Side-chain changes in a nanobody against a YheE family protein

The target is a YheE family protein from Bacillaceae: MLVHFQYKPLSVHGRKQKWSFSCYFEGRFVAGTYHYDGSILWQNAPHDINKQLQLEKSIHDLMLYHVYEAEQHI

The starting nanobody, numbered sequentially rather than by an antibody scheme, is: EVQLVESGGGVVQPGGSLRLSCAASGFTFSFATMYWYRQAAGIERELIASINGNGSTQYVDSVKGRFTISRDNSENTMYLQMNSLRAEDTGLYYCAKINYNPELGRFRDDELFYWGQGTLVTVSS

Here is the predicted structure of the unmutated complex.
């Protein structure tokens, strides 16, 4: 379970936009960079390979919700 | 387009070694987490190893100490060095990258990854 998701834009070029992100996952701080092509560059990743995969899926969904779907003017 | 091509599979005896390669194109390789999966006959694909863009690695217990994942970002290539091979390591080995396209929105059902074609590893005496 992930809590306190935060993100901040890092790039001024719209199609190649990057965001820093951070959150707490199972009480541990995790952080990295989300890139416009969906790639995640981890700075502080979870220990477990399956938990990292689960967390990556959640981060994609959160970025879609906060950045891409918000841009759709719902 | 994302393309992943595995190579380096073959037939080896128990205790032997193989080095697999995954040539990647169509994305910024140096930023992506890359994965190795394998599939034995009649079983679903299993995750065995990952390597983040910063080079940090993770393994499932069944391969720890025997397999080493690595990457060469200048060649857009990921590797899997497999040592002390056992009969249960026999299977089709795939490299993988997470499947996300901002223009398509959310992940599609049942597809998280782009996959290569696989390379066959057979461990037998």
């Amino acid at each position: 379970m992930l809590v306190h998701f935060q993100y901040k834009p890092l790039s001024v070029h719209g199609r190649k936009q990057k965001w820093s992100f951070s959150c707490y996952f199972e009480g541990r701080f995790v952080a990295g960079t989300y890139h416009y092509d969906g790639s995640i560059l981890w700075q502080n990743a979870p220990h477990d390979i399956n938990k990292q995969l689960q967390l990556e899926k959640s981060i994609h969904d959160l970025m879609l919700y906060h950045v891409y779907e918000a841009e759709q003017h719902i | 387009e994302v393309q992943l091509v595995e190579s380096g599979g073959g037939v080896v005896q128990p205790g032997g070694s193989l080095r697999l390669s995954c040539a990647a194109s169509g994305f910024t390789f140096s930023f992506a987490t890359m994965y190795w999966y394998r599939q034995a006959a009649g079983i679903e694909r299993e995750l065995i190893a990952s390597i983040n863009g910063n080079g940090s690695t993770q393994y499932v217990d069944s391969v720890k100490g025997r397999f080493t994942i690595s990457r060469d970002n200048s060649e857009n290539t990921m590797y899997l060095q497999m040592n002390s091979l056992r009969a249960e390591d026999t299977g089709l080995y795939y490299c993988a990258k997470i499947n996300y396209n901002p223009e398509l929105g959310r992940f599609r059902d049942d597809e998280l990854f782009y996959w290569g074609q696989g390379t066959l590893v057979t461990v037998s005496s």

All structures and outcomes here are computed rather than measured, and real binding may differ.

Problem 1. Rate the effect of F31L/I98Y/Y100H on binding, taking the starting nanobody as the reference.

Solution. Neutral, the prediction suggests, so the reference stays. L31 rests on target H35 as F31 did. Y98 loses the isoleucine's packing on target E56 and H60, while H100 trades target Y34 for G38 and adds a hydrogen bond to H60. Losses and gains may cancel.

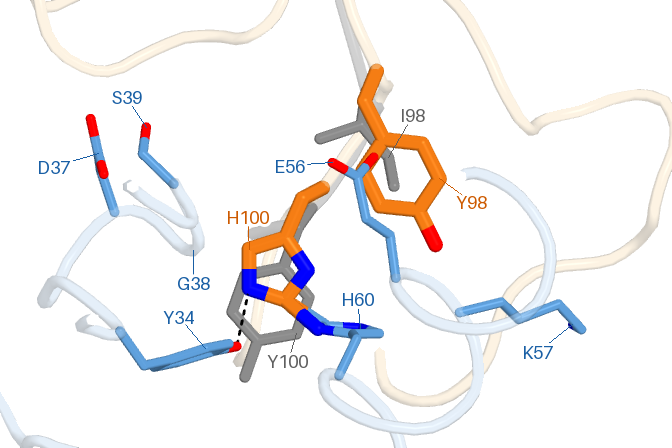
Y100H and I98Y, with old side chains gray, new ones orange, and target Y34, D37, G38, S39, E56, K57 and H60 blue. Each close-up shows one of several predicted models, with close polar atoms joined by dashes; the text goes by what most predictions agree on, which may be fewer bonds.

Problem 2. Determine whether binding rises after S50D.

Solution. No, predicted binding falls. S50 in CDR2 lies against target I49, and the mutant cannot be placed reliably on the target. Burying a charge beside that nonpolar side chain is probably costly.

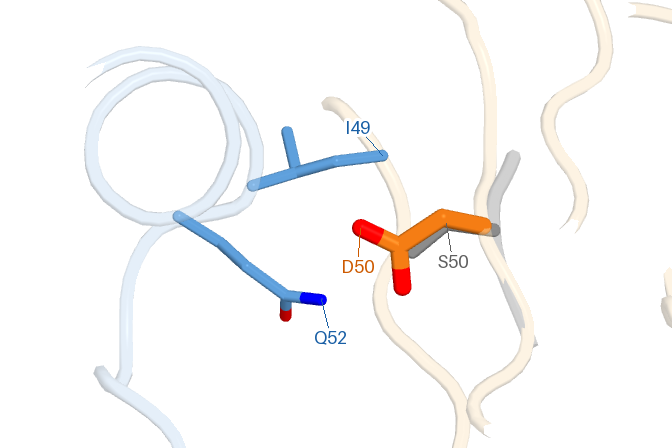
S50D beside target I49 and Q52.

Problem 3. Does N54T help or hurt?

Solution. It is predicted to hurt. N54 in CDR2 hydrogen-bonds to the backbone of target W42. The mutant's position is uncertain, but a short, branched threonine may be unable to reproduce that bond.

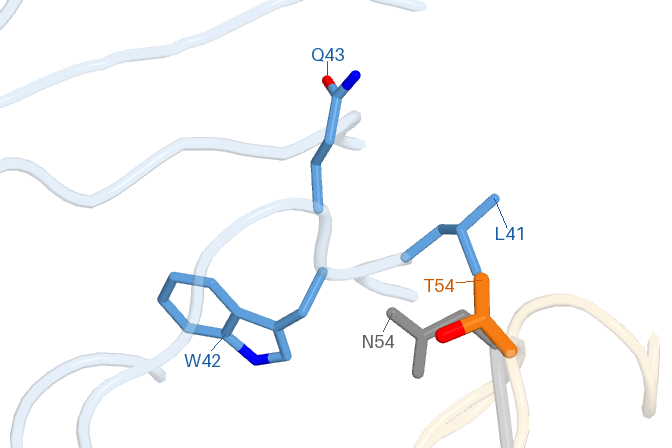
N54T laid onto the reference pose, with target L41, W42 and Q43.

Problem 4. Is binding diminished in the N52P mutant?

Solution. Yes, it is expected to diminish. N52 in CDR2 sits against target W42 and hydrogen-bonds to target Q52. Proline has no amide for that bond and may distort the loop; no dependable complex emerges.

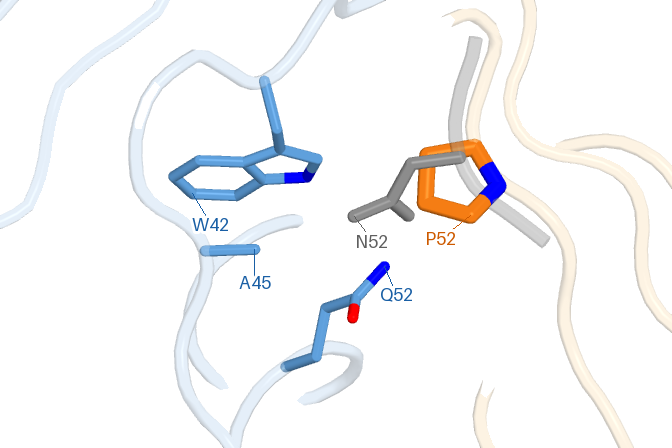
N52P with target W42, A45 and Q52.

Problem 5. Rate the effect of Y35R on binding.

Solution. Beneficial, by prediction, and this mutant becomes the reference. Y35 in CDR1 touches target L53 and hydrogen-bonds to E56 on the same helix. Arginine instead forms a salt bridge with E56. The charge pairing seems to outweigh the lost contacts, which include binder T33's hydrogen bond to that glutamate.

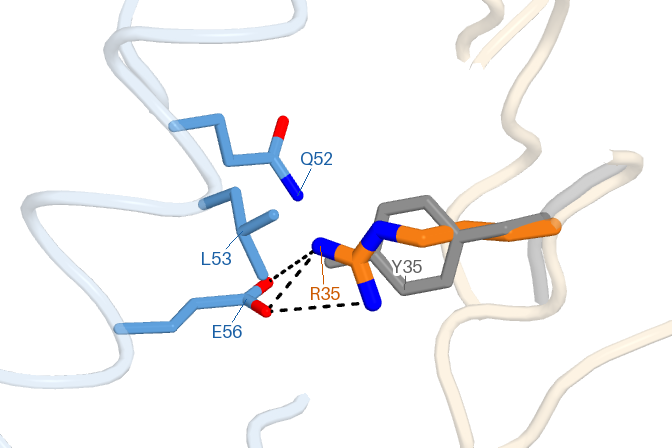
Y35R with target Q52, L53 and E56.

Problem 6. Determine whether binding rises after N52T.

Solution. No, computed binding falls. Threonine keeps the contact with target W42 but loses the hydrogen bond to target Q52. Gains elsewhere, including binder T33's restored bond to target E56, apparently do not compensate.

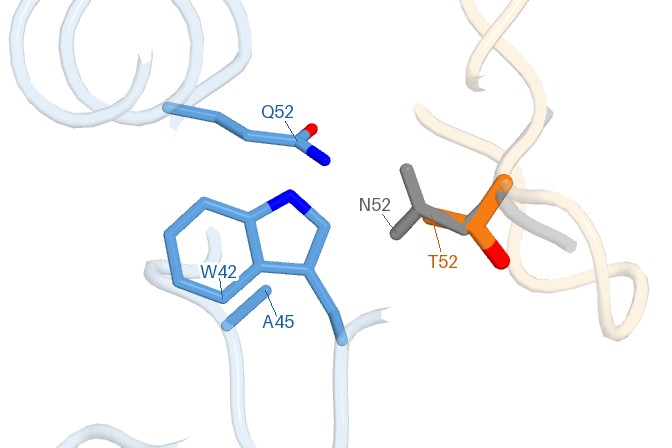
N52T with target W42, A45 and Q52.

Problem 7. Does T33Y/S50M/N52Y help or hurt?

Solution. It hurts predicted binding badly. In the reference, T33 skims the target near W42, S50 meets target I49, and N52 bonds to target Q52. Enlarging all three may crowd this patch, but the mutant has no trustworthy placement and no single change can be blamed.

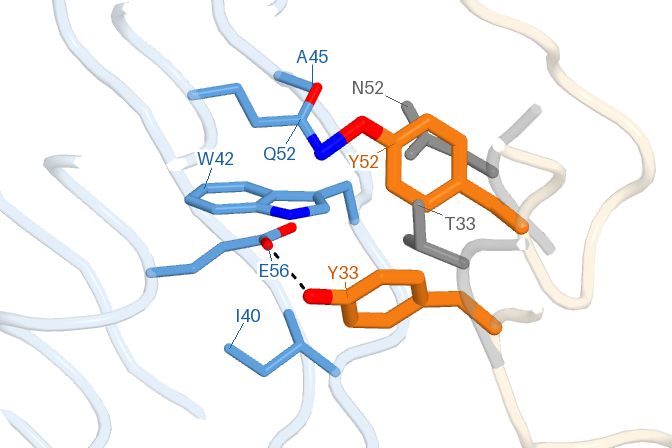
N52Y and T33Y with target I40, W42, A45, Q52 and E56.

Problem 8. Is binding diminished in the N52W/G53W/F107Q mutant?

Solution. Yes, a large drop is predicted. G53 and F107 only graze target L41 and D61, respectively, in the reference. Adjacent tryptophans remove the N52 amide and may overfill the space around CDR2, though the modelled complex is too uncertain to confirm this.

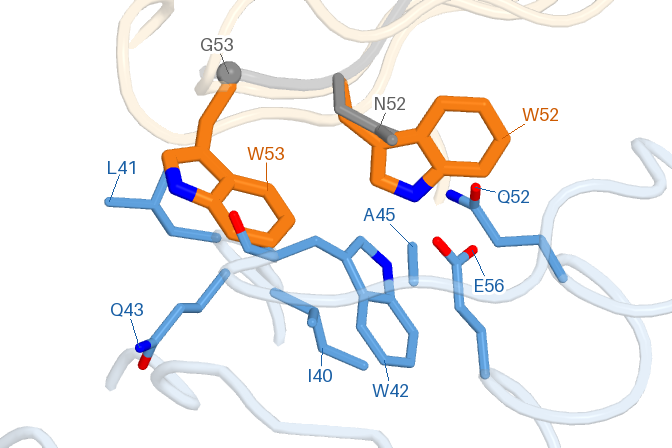
N52W and G53W laid onto the reference pose, with target I40, L41, W42, Q43, A45, Q52 and E56.

Problem 9. Rate the effect of N52Q on binding.

Solution. Very harmful, the prediction indicates. Glutamine still touches target W42, but neither it nor binder Q58 now hydrogen-bonds to target Q52. An amide alone seems insufficient: the extra methylene probably misplaces it.

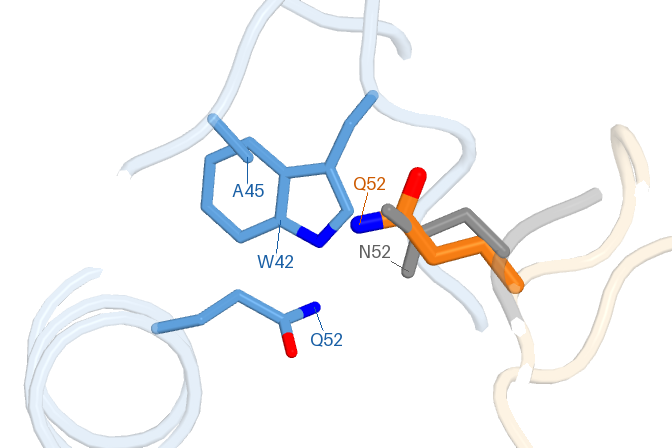
N52Q with target W42, A45 and Q52.

Problem 10. Determine whether binding rises after R35Y/I98R/R106Y.

Solution. No, it is expected to fall. The salt bridge to target E56 passes from position 35 to R98, which also engages target L53. Y106 gives up the arginine's salt bridge to target D61 and finds no lasting partner. Moving the charge apparently fails to offset the combined losses.

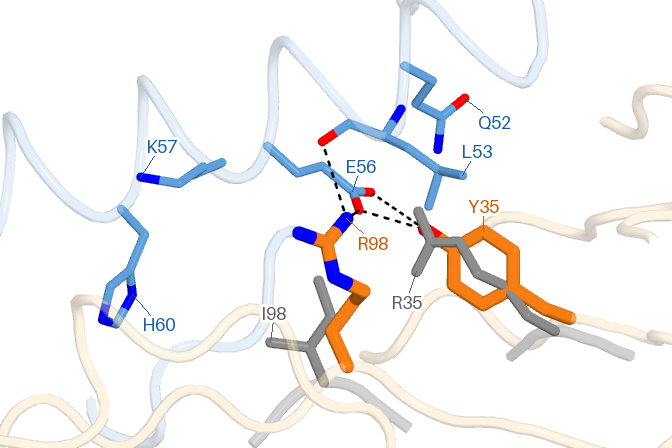
I98R and R35Y with target Q52, L53, E56, K57 and H60.

Problem 11. Does I98P help or hurt?

Solution. It helps predicted binding and joins Y35R in the reference. I98 in CDR3 presses on target E56, whereas proline hardly reaches it, so direct contact does not explain the gain. Proline may favor a useful loop shape, since the backbone of binder G105 now hydrogen-bonds to target H60.

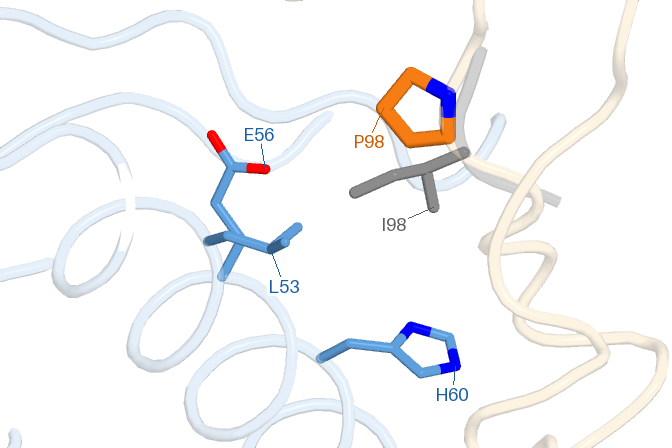
I98P with target L53, E56 and H60.

Problem 12. Is binding diminished in the N54M mutant?

Solution. Yes, modelled binding drops sharply. Methionine cannot supply the amide's hydrogen bond to the target W42 backbone, and no convincing complex results. Together with N54T, this suggests that the site needs a precisely placed polar group.

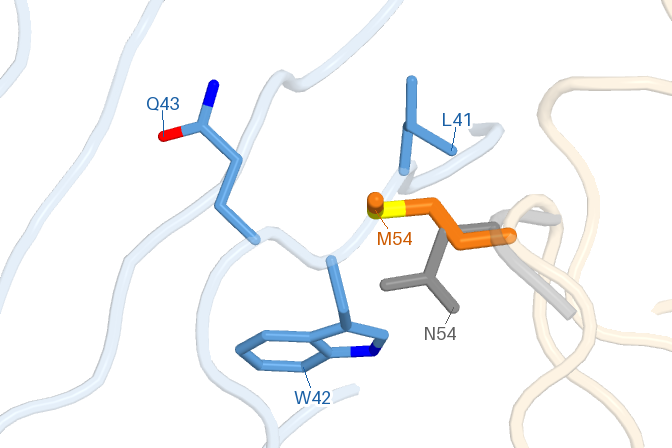
N54M with target L41, W42 and Q43.

Problem 13. Rate the effect of S50L/Q58N/Y100F on binding.

Solution. Beneficial, as computed, and all three changes enter the reference. L50 covers target Q52 as well as I49. N58 keeps its contact with target I49 and its bond to the H47 backbone, but loses those to P46 and Q52. F100 adds target L53 to the tyrosine's contacts, while binder V60 and L112 reach target I49 and L53, respectively. Fuller nonpolar packing plausibly explains the gain, though no change is tested alone.

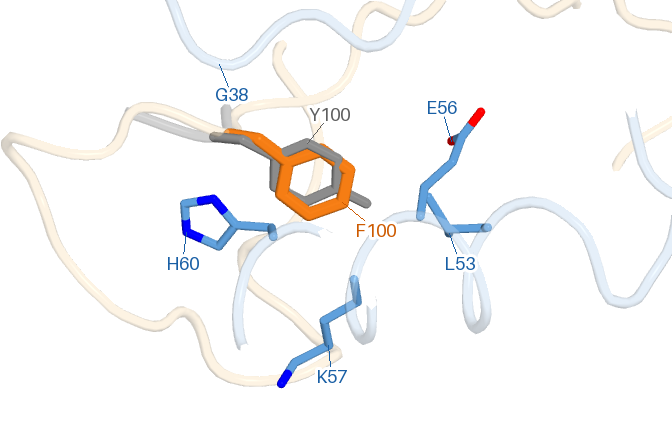
Y100F with target G38, L53, E56, K57 and H60.

Problem 14. Determine whether binding rises after F113S.

Solution. No, predicted binding falls steeply. F113 in CDR3 leans on target L53, while serine makes no consistent contact. Binder F100 also slips off target E56 and K57, so the F113 ring may both cover the leucine and support the loop.

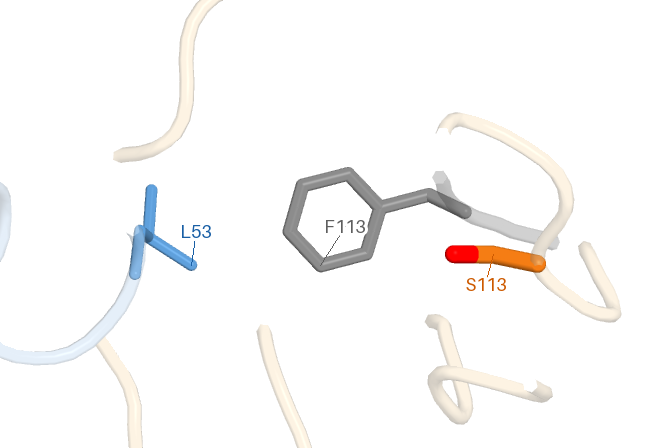
F113S with target L53.

Problem 15. Does T28R/P102L/D109W help or hurt?

Solution. It is expected to hurt greatly. R28 gains a hydrogen bond to target H35, and W109 only brushes the target. L102 leaves target Y68 for W19, Y34, Y36, M63 and L64. However, binder R35, N52 and G105 lose their respective interactions with target L53, W42 and H60, so the new contacts may displace more valuable ones.

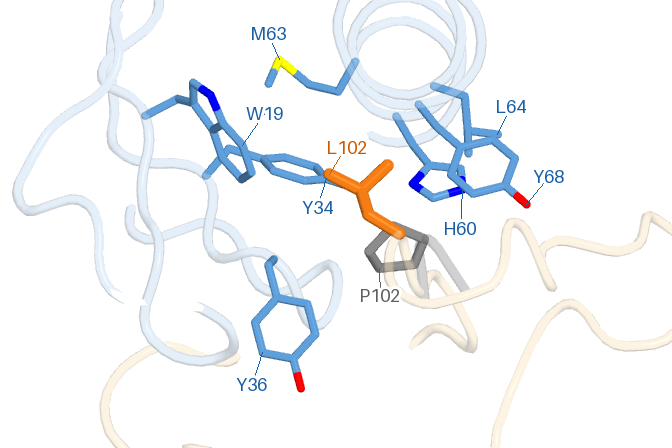
P102L with target W19, Y34, Y36, H60, M63, L64 and Y68.

Problem 16. Is binding diminished in the N52T/P102L/D109G mutant?

Solution. Yes, severely, according to the prediction. The changes replace the amide bonded to target Q52, the proline against target Y68 and an aspartate near target K57. The new contacts cannot be assigned reliably. N52T was unfavorable alone and probably contributes.

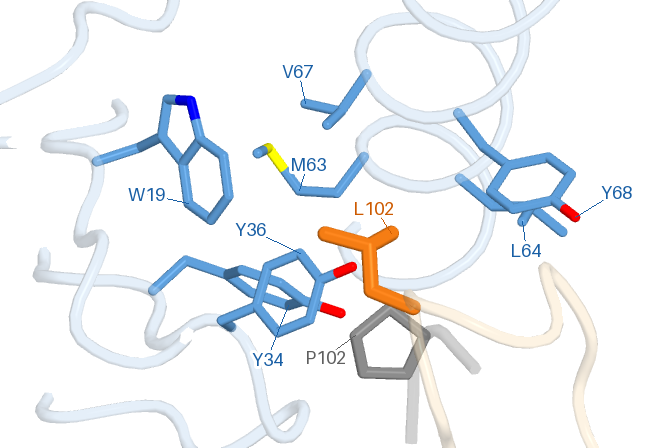
P102L with target W19, Y34, Y36, M63, L64, V67 and Y68.

Problem 17. Rate the effect of R35K/N58R/P102F on binding.

Solution. Strongly harmful, as modelled. K35 keeps the salt bridge to target E56 but leaves L53, R58 bonds to the target backbone at P46 and H47, and F102 spreads over the target's nonpolar patch around M63. The binder shifts, parting its N52 from target W42 and breaking G105's bond to target H60. The bulkier side chains may force this movement.

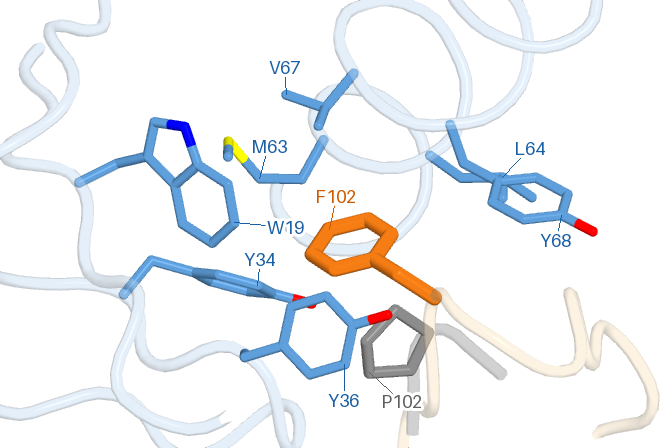
P102F with target W19, Y34, Y36, M63, L64, V67 and Y68.

Problem 18. Determine whether binding rises after S30F.

Solution. No, a large fall is predicted. Either residue at this CDR1 position scarcely meets target L41, so local contacts offer no explanation. The effect may be indirect, as binder R35, N52 and N58 lose interactions with target L53, W42 and H47.

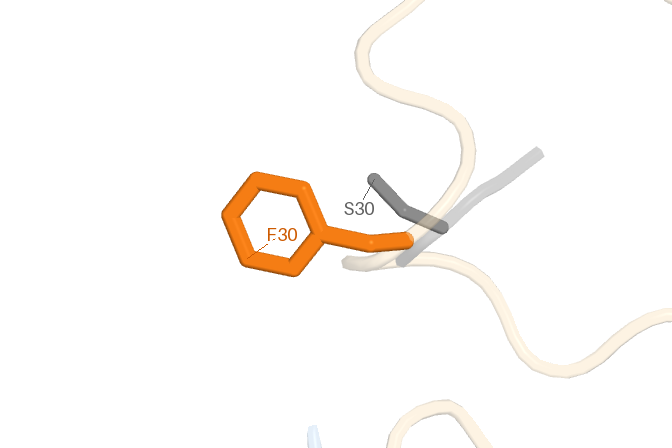
S30F, with no target residue close enough to be drawn.

The best design carries Y35R/S50L/Q58N/I98P/Y100F. It has a confidently modelled interface and is predicted to bind far better than the starting nanobody. Its sequence is: EVQLVESGGGVVQPGGSLRLSCAASGFTFSFATMRWYRQAAGIERELIALINGNGSTNYVDSVKGRFTISRDNSENTMYLQMNSLRAEDTGLYYCAKPNFNPELGRFRDDELFYWGQGTLVTVSS

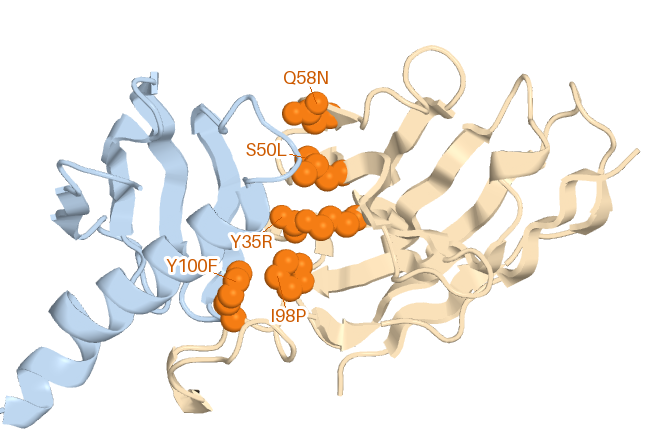
The whole final complex, target pale blue and binder pale orange, with side chains that differ from the start as orange spheres.

The predictions favor a binder with well-placed polar groups: arginine at 35 for target E56, asparagine at 52 for target W42 and Q52, and asparagine at 54 for the W42 backbone. Around these they favor nonpolar cover, with F113 on target L53 and, as a set, L50 and N58 on target I49 plus F100 along the helix from L53 to H60. Proline suits position 98, and the best design keeps P102 on target Y68 and R106 paired with target E69.

They argue against replacing N52 or N54, placing an acid at 50, shrinking F113 to serine or putting a bulky ring at 30. Larger residues at 102 also fare poorly, though these appear only alongside other changes. Extra contacts seem of little value when they disturb the binder's hold on target W42, L53 and H60.